Researcher: The target is a DUF4304 domain-containing protein from Exiguobacterium.

Target sequence: MLSQQRKDMIAFLKREVVPYLRSHQFQGSFPHFRRMQSDRIDLVTFQFNRHGGSFIVELAQAPPTGFQTYWGEQISPQKMTAHDIDVDARRRLGSHSPDEDGIWFLYESAQSDQDYLRVTQQVIASFEQDILR

Starting minibinder: ISDEEFREVAEQTRAELKRMRAYGGADVSDEDIDEILARMRARFEASGGKEFPAEVRQAFKEFRSLFFEE

Computed backbone of the complex, before any changes:
Amino acid sequence: MLSQQRKDMIAFLKREVVPYLRSHQFQGSFPHFRRMQSDRIDLVTFQFNRHGGSFIVELAQAPPTGFQTYWGEQISPQKMTAHDIDVDARRRLGSHSPDEDGIWFLYESAQSDQDYLRVTQQVIASFEQDILR
Amino acid sequence: ISDEEFREVAEQTRAELKRMRAYGGADVSDEDIDEILARMRARFEASGGKEFPAEVRQAFKEFRSLFFEE
Repeated sequence: MLSQQRKDMIAFLKREVVPYLRSHQFQGSFPHFRRMQSDRIDLVTFQFNRHGGSFIVELAQAPPTGFQTYWGEQISPQKMTAHDIDVDARRRLGSHSPDEDGIWFLYESAQSDQDYLRVTQQVIASFEQDILR
Repeated sequence: ISDEEFREVAEQTRAELKRMRAYGGADVSDEDIDEILARMRARFEASGGKEFPAEVRQAFKEFRSLFFEE
């Protein structure tokens, strides 16, 4: 049940949200996306609750030339994900700071295609109110 | 890297994991974090530091797996 429900949620994200991200110049493959700007790299990562039924969207920005970790590793712009960024420099979609929970997108009670579609519409609406302006 | 440099990285890693715990709002104990760092140290020692920084990346992966699926 949880495995199939997660698979269904991911399938709807790939059909509805990923094309939206690509239309805003994001590149990559689920669950990690990046958008190259002249002054920064924008990063998006989908992250699913281990217990199922929900996910978050992590957001980050990095210098356009890449990021050097505190342990000395240089992360290239083409391979970078939000998980490579220090916690202080990332946040969840729906939050204003790294200390806030942001939105947990819930699909726990989803049973129909319309339920999954509603979740994808919530993600898109949140992007439009936050980072993609 | 030296043992001293690794110790400094390990302490910063501890700080990052504690911030990630607050960020996630999870019921992760300091003991859970201690266990992750102990495994990181053990891997560093077993490899003689030759696989650095893979040990750090693995620690973050282990921490994220307490809350999230890949």

Modeller: All structures and binding outcomes here are predictions from modelled interfaces, not measurements.

Researcher: What do the binder replacements R64→D + S65→W do in helix 3?

Modeller: They rank far worse, so the start remains the working design. R64 hydrogen-bonds to target H83, and S65's backbone to target R50. The variant cannot be placed reliably, so its contacts are unknown.

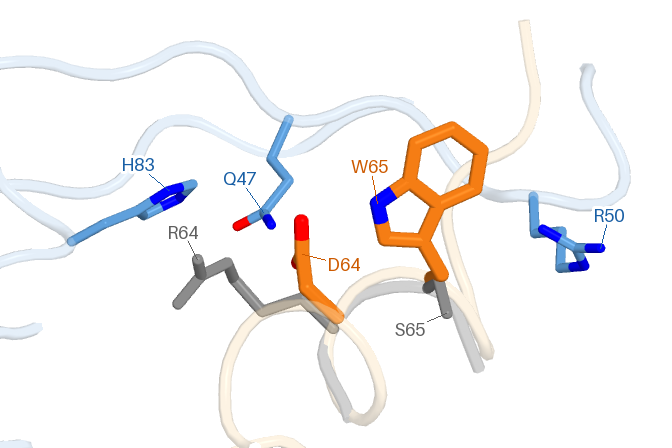
R64→D + S65→W overlaid on the earlier pose near target R50 and H83, with old side chains gray, new ones orange and target residues blue. Dashes in these pictures mark polar contacts in a single prediction; the text counts only contacts that most of the models share.

Researcher: And G24→E + V56→D + R64→Y?

Modeller: Binding is far less likely, by the model, and no dependable pose emerges. Binder V56 rests against target W71, where aspartate may be too polar, but R64 changes too, as does G24 near target R92.

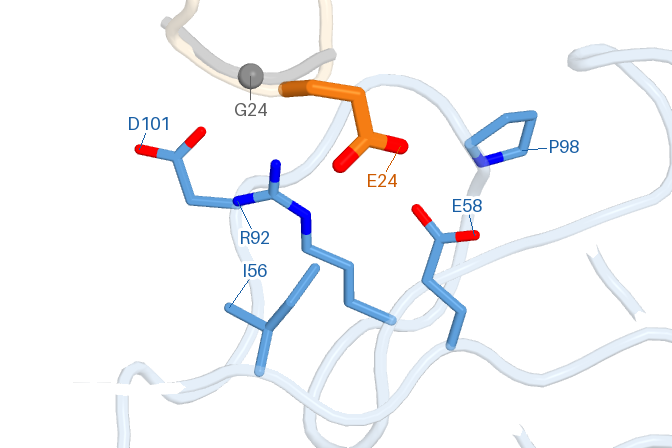
G24→E overlaid on the earlier pose near target E58 and R92.

Researcher: What about R57→I + F68→Y?

Modeller: That ranks far worse, with uncertain placement. R57 forms a salt bridge with target E73, while loop residue F68 nestles against target Q47, F48 and I56. An added hydroxyl may suit that largely nonpolar patch poorly.

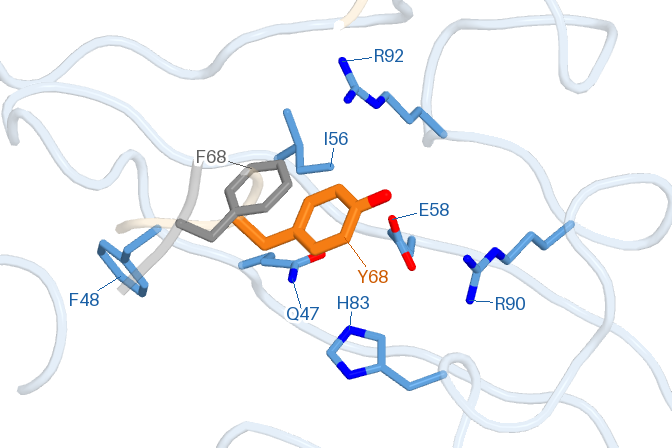
F68→Y overlaid on the earlier pose near target Q47, F48 and I56.

Researcher: How does R19→N + R57→T + R64→V fare?

Modeller: It is computed to be strongly unfavorable. These arginines engage target D88, E73 and H83, respectively. Shorter, neutral side chains probably cannot reach as far, though no trustworthy pose confirms this.

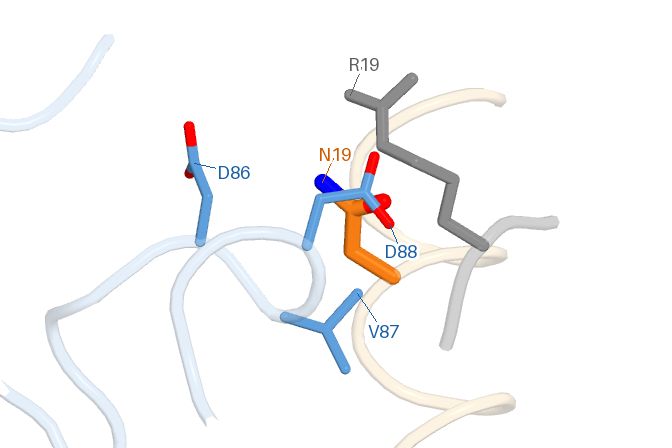
R19→N beside target D86, V87 and D88.

Researcher: And R57→E + E69→H?

Modeller: The ranking is about level, and the working design stays. E57 faces target E73 with like charge, suggesting that salt bridge is dispensable. H69 trades a salt bridge with target R6 for a hydrogen bond and keeps the backbone bond to target F48.

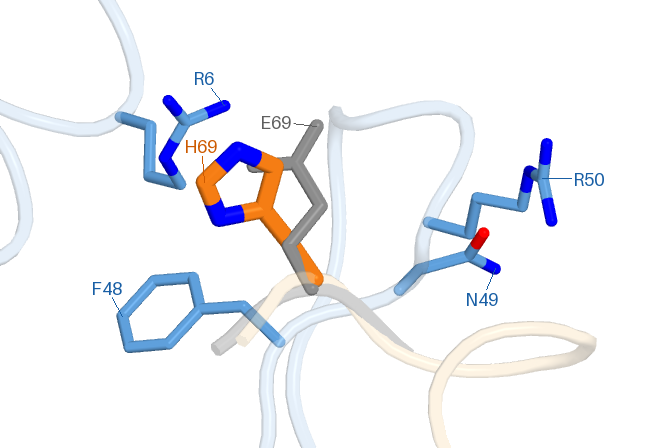
E69→H beside target R6 and F48.

Researcher: What happens with V9→F + Y23→S + F68→L?

Modeller: It ranks far worse, without a convincing pose. Originally V9 touches target W71, Y23 meets target R92 and P98, and F68 covers the patch around target F48. Crowding at position 9 or losing either ring could be responsible.

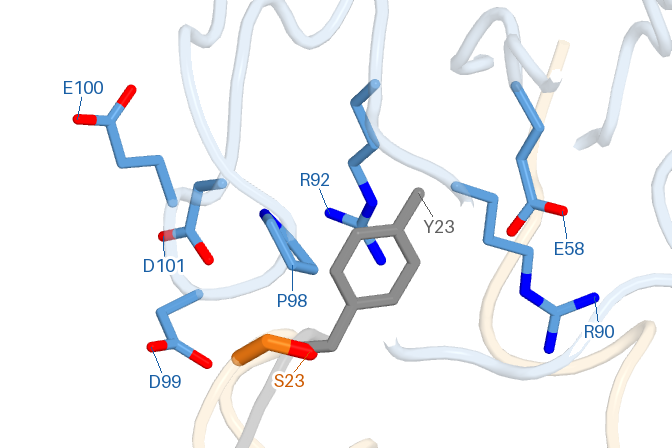
Y23→S overlaid on the earlier pose near target R92 and P98.

Researcher: What about E5→R + E16→R in helix 1?

Modeller: This ranks better and becomes the working design. E5 has no steady contact, whereas R5 hydrogen-bonds to target Y70's backbone. R16 still leans on Y70 and turns a like-charge encounter with target D86 into a salt bridge. Either gain could help.

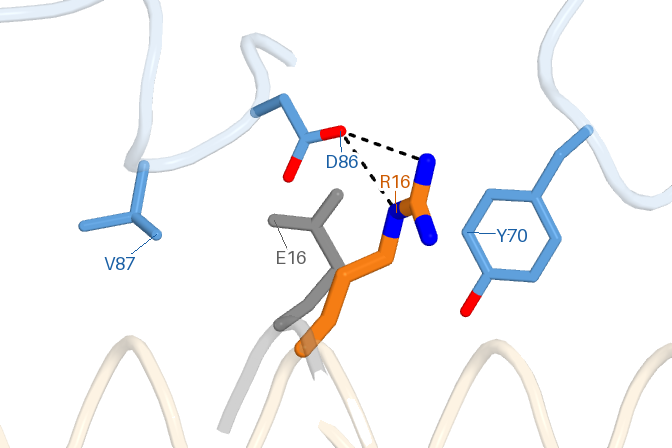
E16→R beside target Y70 and D86.

Researcher: And G24→D + E69→D?

Modeller: The pair is computed to be favorable and carries forward. D24 adds a salt bridge to target R92, which may outweigh its closeness to negative target E58. D69 preserves the contacts with target R6 and F48. Meanwhile, binder R16 exchanges its salt bridge for hydrogen bonds to the target backbone at H83 and D84.

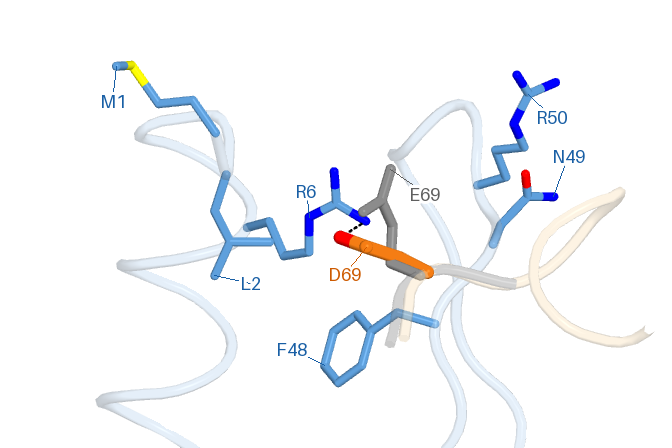
E69→D beside target R6 and F48.

Researcher: How does a round with Y23→H + F67→S + D69→N go?

Modeller: It ranks worse. H23 keeps a hydrogen bond to target E58 but loses contact with target P98. The backbone pairing of positions 67 and 69 with target R50 and F48 disappears, as do salt bridges to target R6 and R92. The cost may be shared.

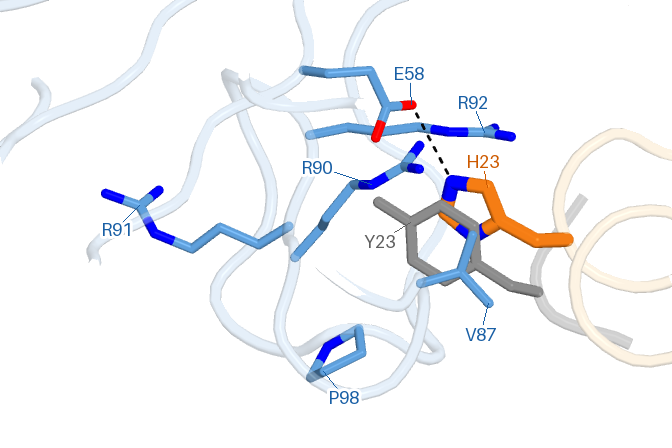
Y23→H beside target E58, R92 and P98.

Researcher: What about D24→A + F60→D + S65→A?

Modeller: By the model, it is far less likely to bind. A24 gives up the bridge to target R92, and D60 loses phenylalanine's packing against target Y70 and W71. A65 retains the backbone bond to target R50, so the other two look more responsible.

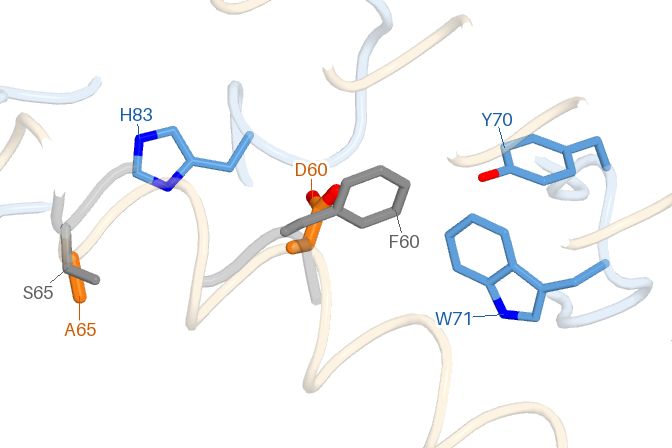
F60→D + S65→A with target Y70, W71 and H83.

Researcher: And V9→E + D24→N + V56→I?

Modeller: This ranks far worse. E9 loses contact with target Y70 and sets a charge against target W71, plausibly a poor match. N24 holds target R92 by a hydrogen bond instead of a salt bridge, while I56 still touches W71.

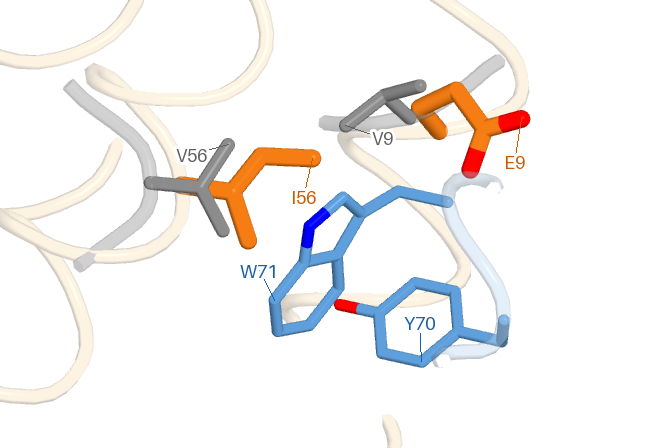
V9→E + V56→I beside target Y70 and W71.

Researcher: What does T13→I + L66→M do?

Modeller: It is computed to be unfavorable. In helix 1, T13 hydrogen-bonds to target Y70, whereas isoleucine, lacking a hydroxyl, merely rests against it. Position 66 only grazes target R50 either way, so the lost hydrogen bonding is the likelier cause.

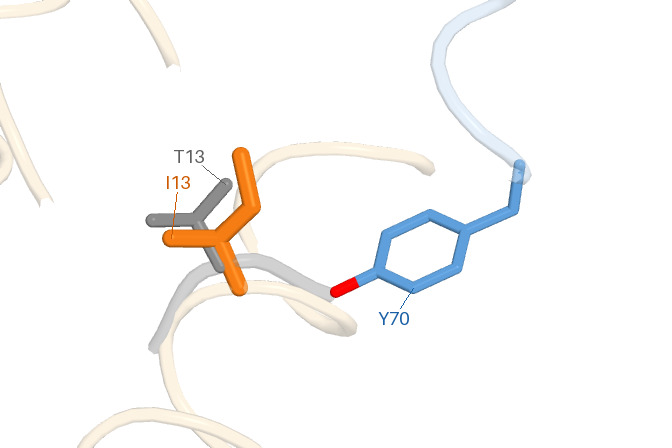
T13→I beside target Y70.

Researcher: And T13→W + R57→Y?

Modeller: That ranks far worse, and its placement is unresolved. Tryptophan may be too bulky where T13 meets target Y70. Tyrosine also cannot reproduce R57's current salt bridges with target E73 and D84.

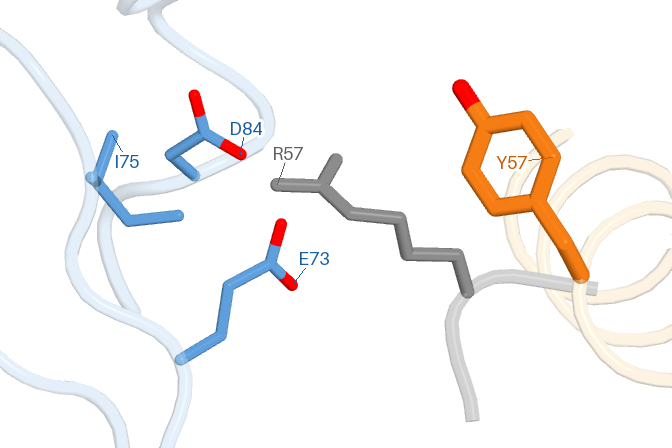
R57→Y overlaid on the earlier pose near target E73, I75 and D84.

Researcher: How about R16→K + R64→L?

Modeller: Binding becomes far less likely, by the model. K16 forms a salt bridge with target D86 but lacks arginine's bonds to the target backbone at H83 and D84. L64 touches H83 without hydrogen-bonding. Arginine's branched hydrogen-bonding tip may therefore matter beyond its charge.

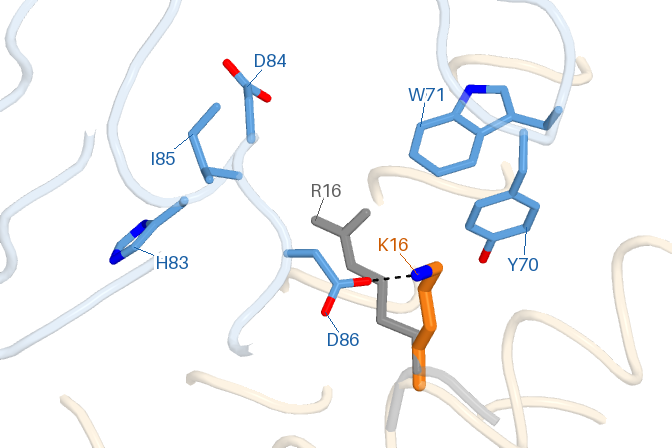
R16→K beside target H83, D84 and D86.

Researcher: What comes of F60→V + R64→A + F68→Y?

Modeller: The combination is computed to be strongly unfavorable. The smaller V60 and A64 lose steady contact with the target. Y68 gains a hydrogen bond to target R92 but leaves target F48, I56 and W104, probably a poor trade.

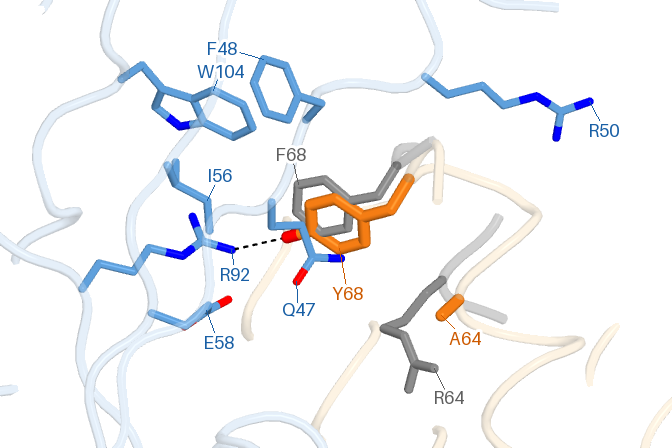
F68→Y + R64→A with target F48, I56, R92 and W104.

Researcher: And R16→E + F60→L?

Modeller: It ranks worse. E16 bonds to target V87's backbone instead of H83 and D84, and brings negative charge beside target D86. L60 keeps contact with target W71 but loses Y70. Both repulsion and reduced packing may contribute.

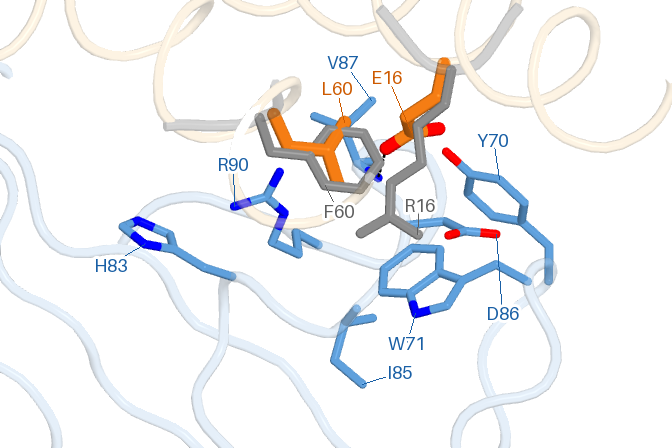
R16→E + F60→L with target Y70, W71, D86 and V87.

Researcher: What about F52→L + F67→K + D69→E?

Modeller: This ranks better and becomes the working design. K67 keeps the backbone bond to target R50 and adds packing against target W104. The longer E69 retains target R6 and F48 and also reaches target L2. Position 52 only brushes target W71 before and after. The added packing may help, but no replacement is isolated.

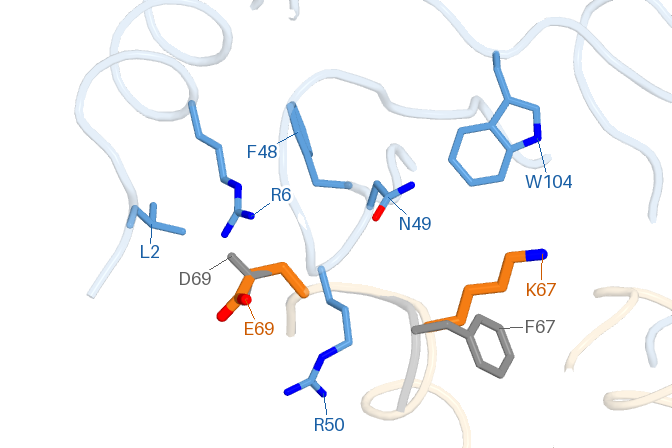
D69→E + F67→K with target L2, R6, R50 and W104.

Researcher: Which design ranks best overall?

Modeller: That one, which ranks far better than the start and has a confidently predicted interface. It carries E5→R + E16→R + G24→D + F52→L + F67→K, with position 69 back at glutamate.

Final sequence: ISDERFREVAEQTRARLKRMRAYDGADVSDEDIDEILARMRARFEASGGKELPAEVRQAFKEFRSLKFEE

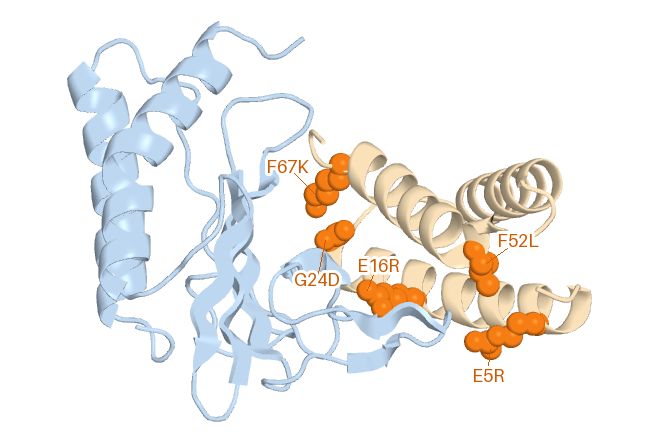
The final complex, with the target pale blue, the binder pale orange and side chains differing from the start as orange spheres.

Researcher: What does this target want from a binder?

Modeller: Replacements come in groups, so individual preferences are inferences. Around target Y70 and W71, the predictions favor nonpolar V9, V56 and aromatic F60, with hydrogen bonds from R5 and T13. Along target H83 to D86, they favor arginines at binder positions 16, 19 and 64. Near target R92, they favor Y23's ring and an acidic D24.

At the binder's tail, they favor backbone pairing from positions 67 and 69, phenylalanine at 68 against target F48, I56 and W104, and a side chain at 69 that bonds to target R6. They argue against acids at binder positions 9, 16, 56 and 60, larger hydrophobic residues at 13, shrinking F60, and replacing R64 or F68.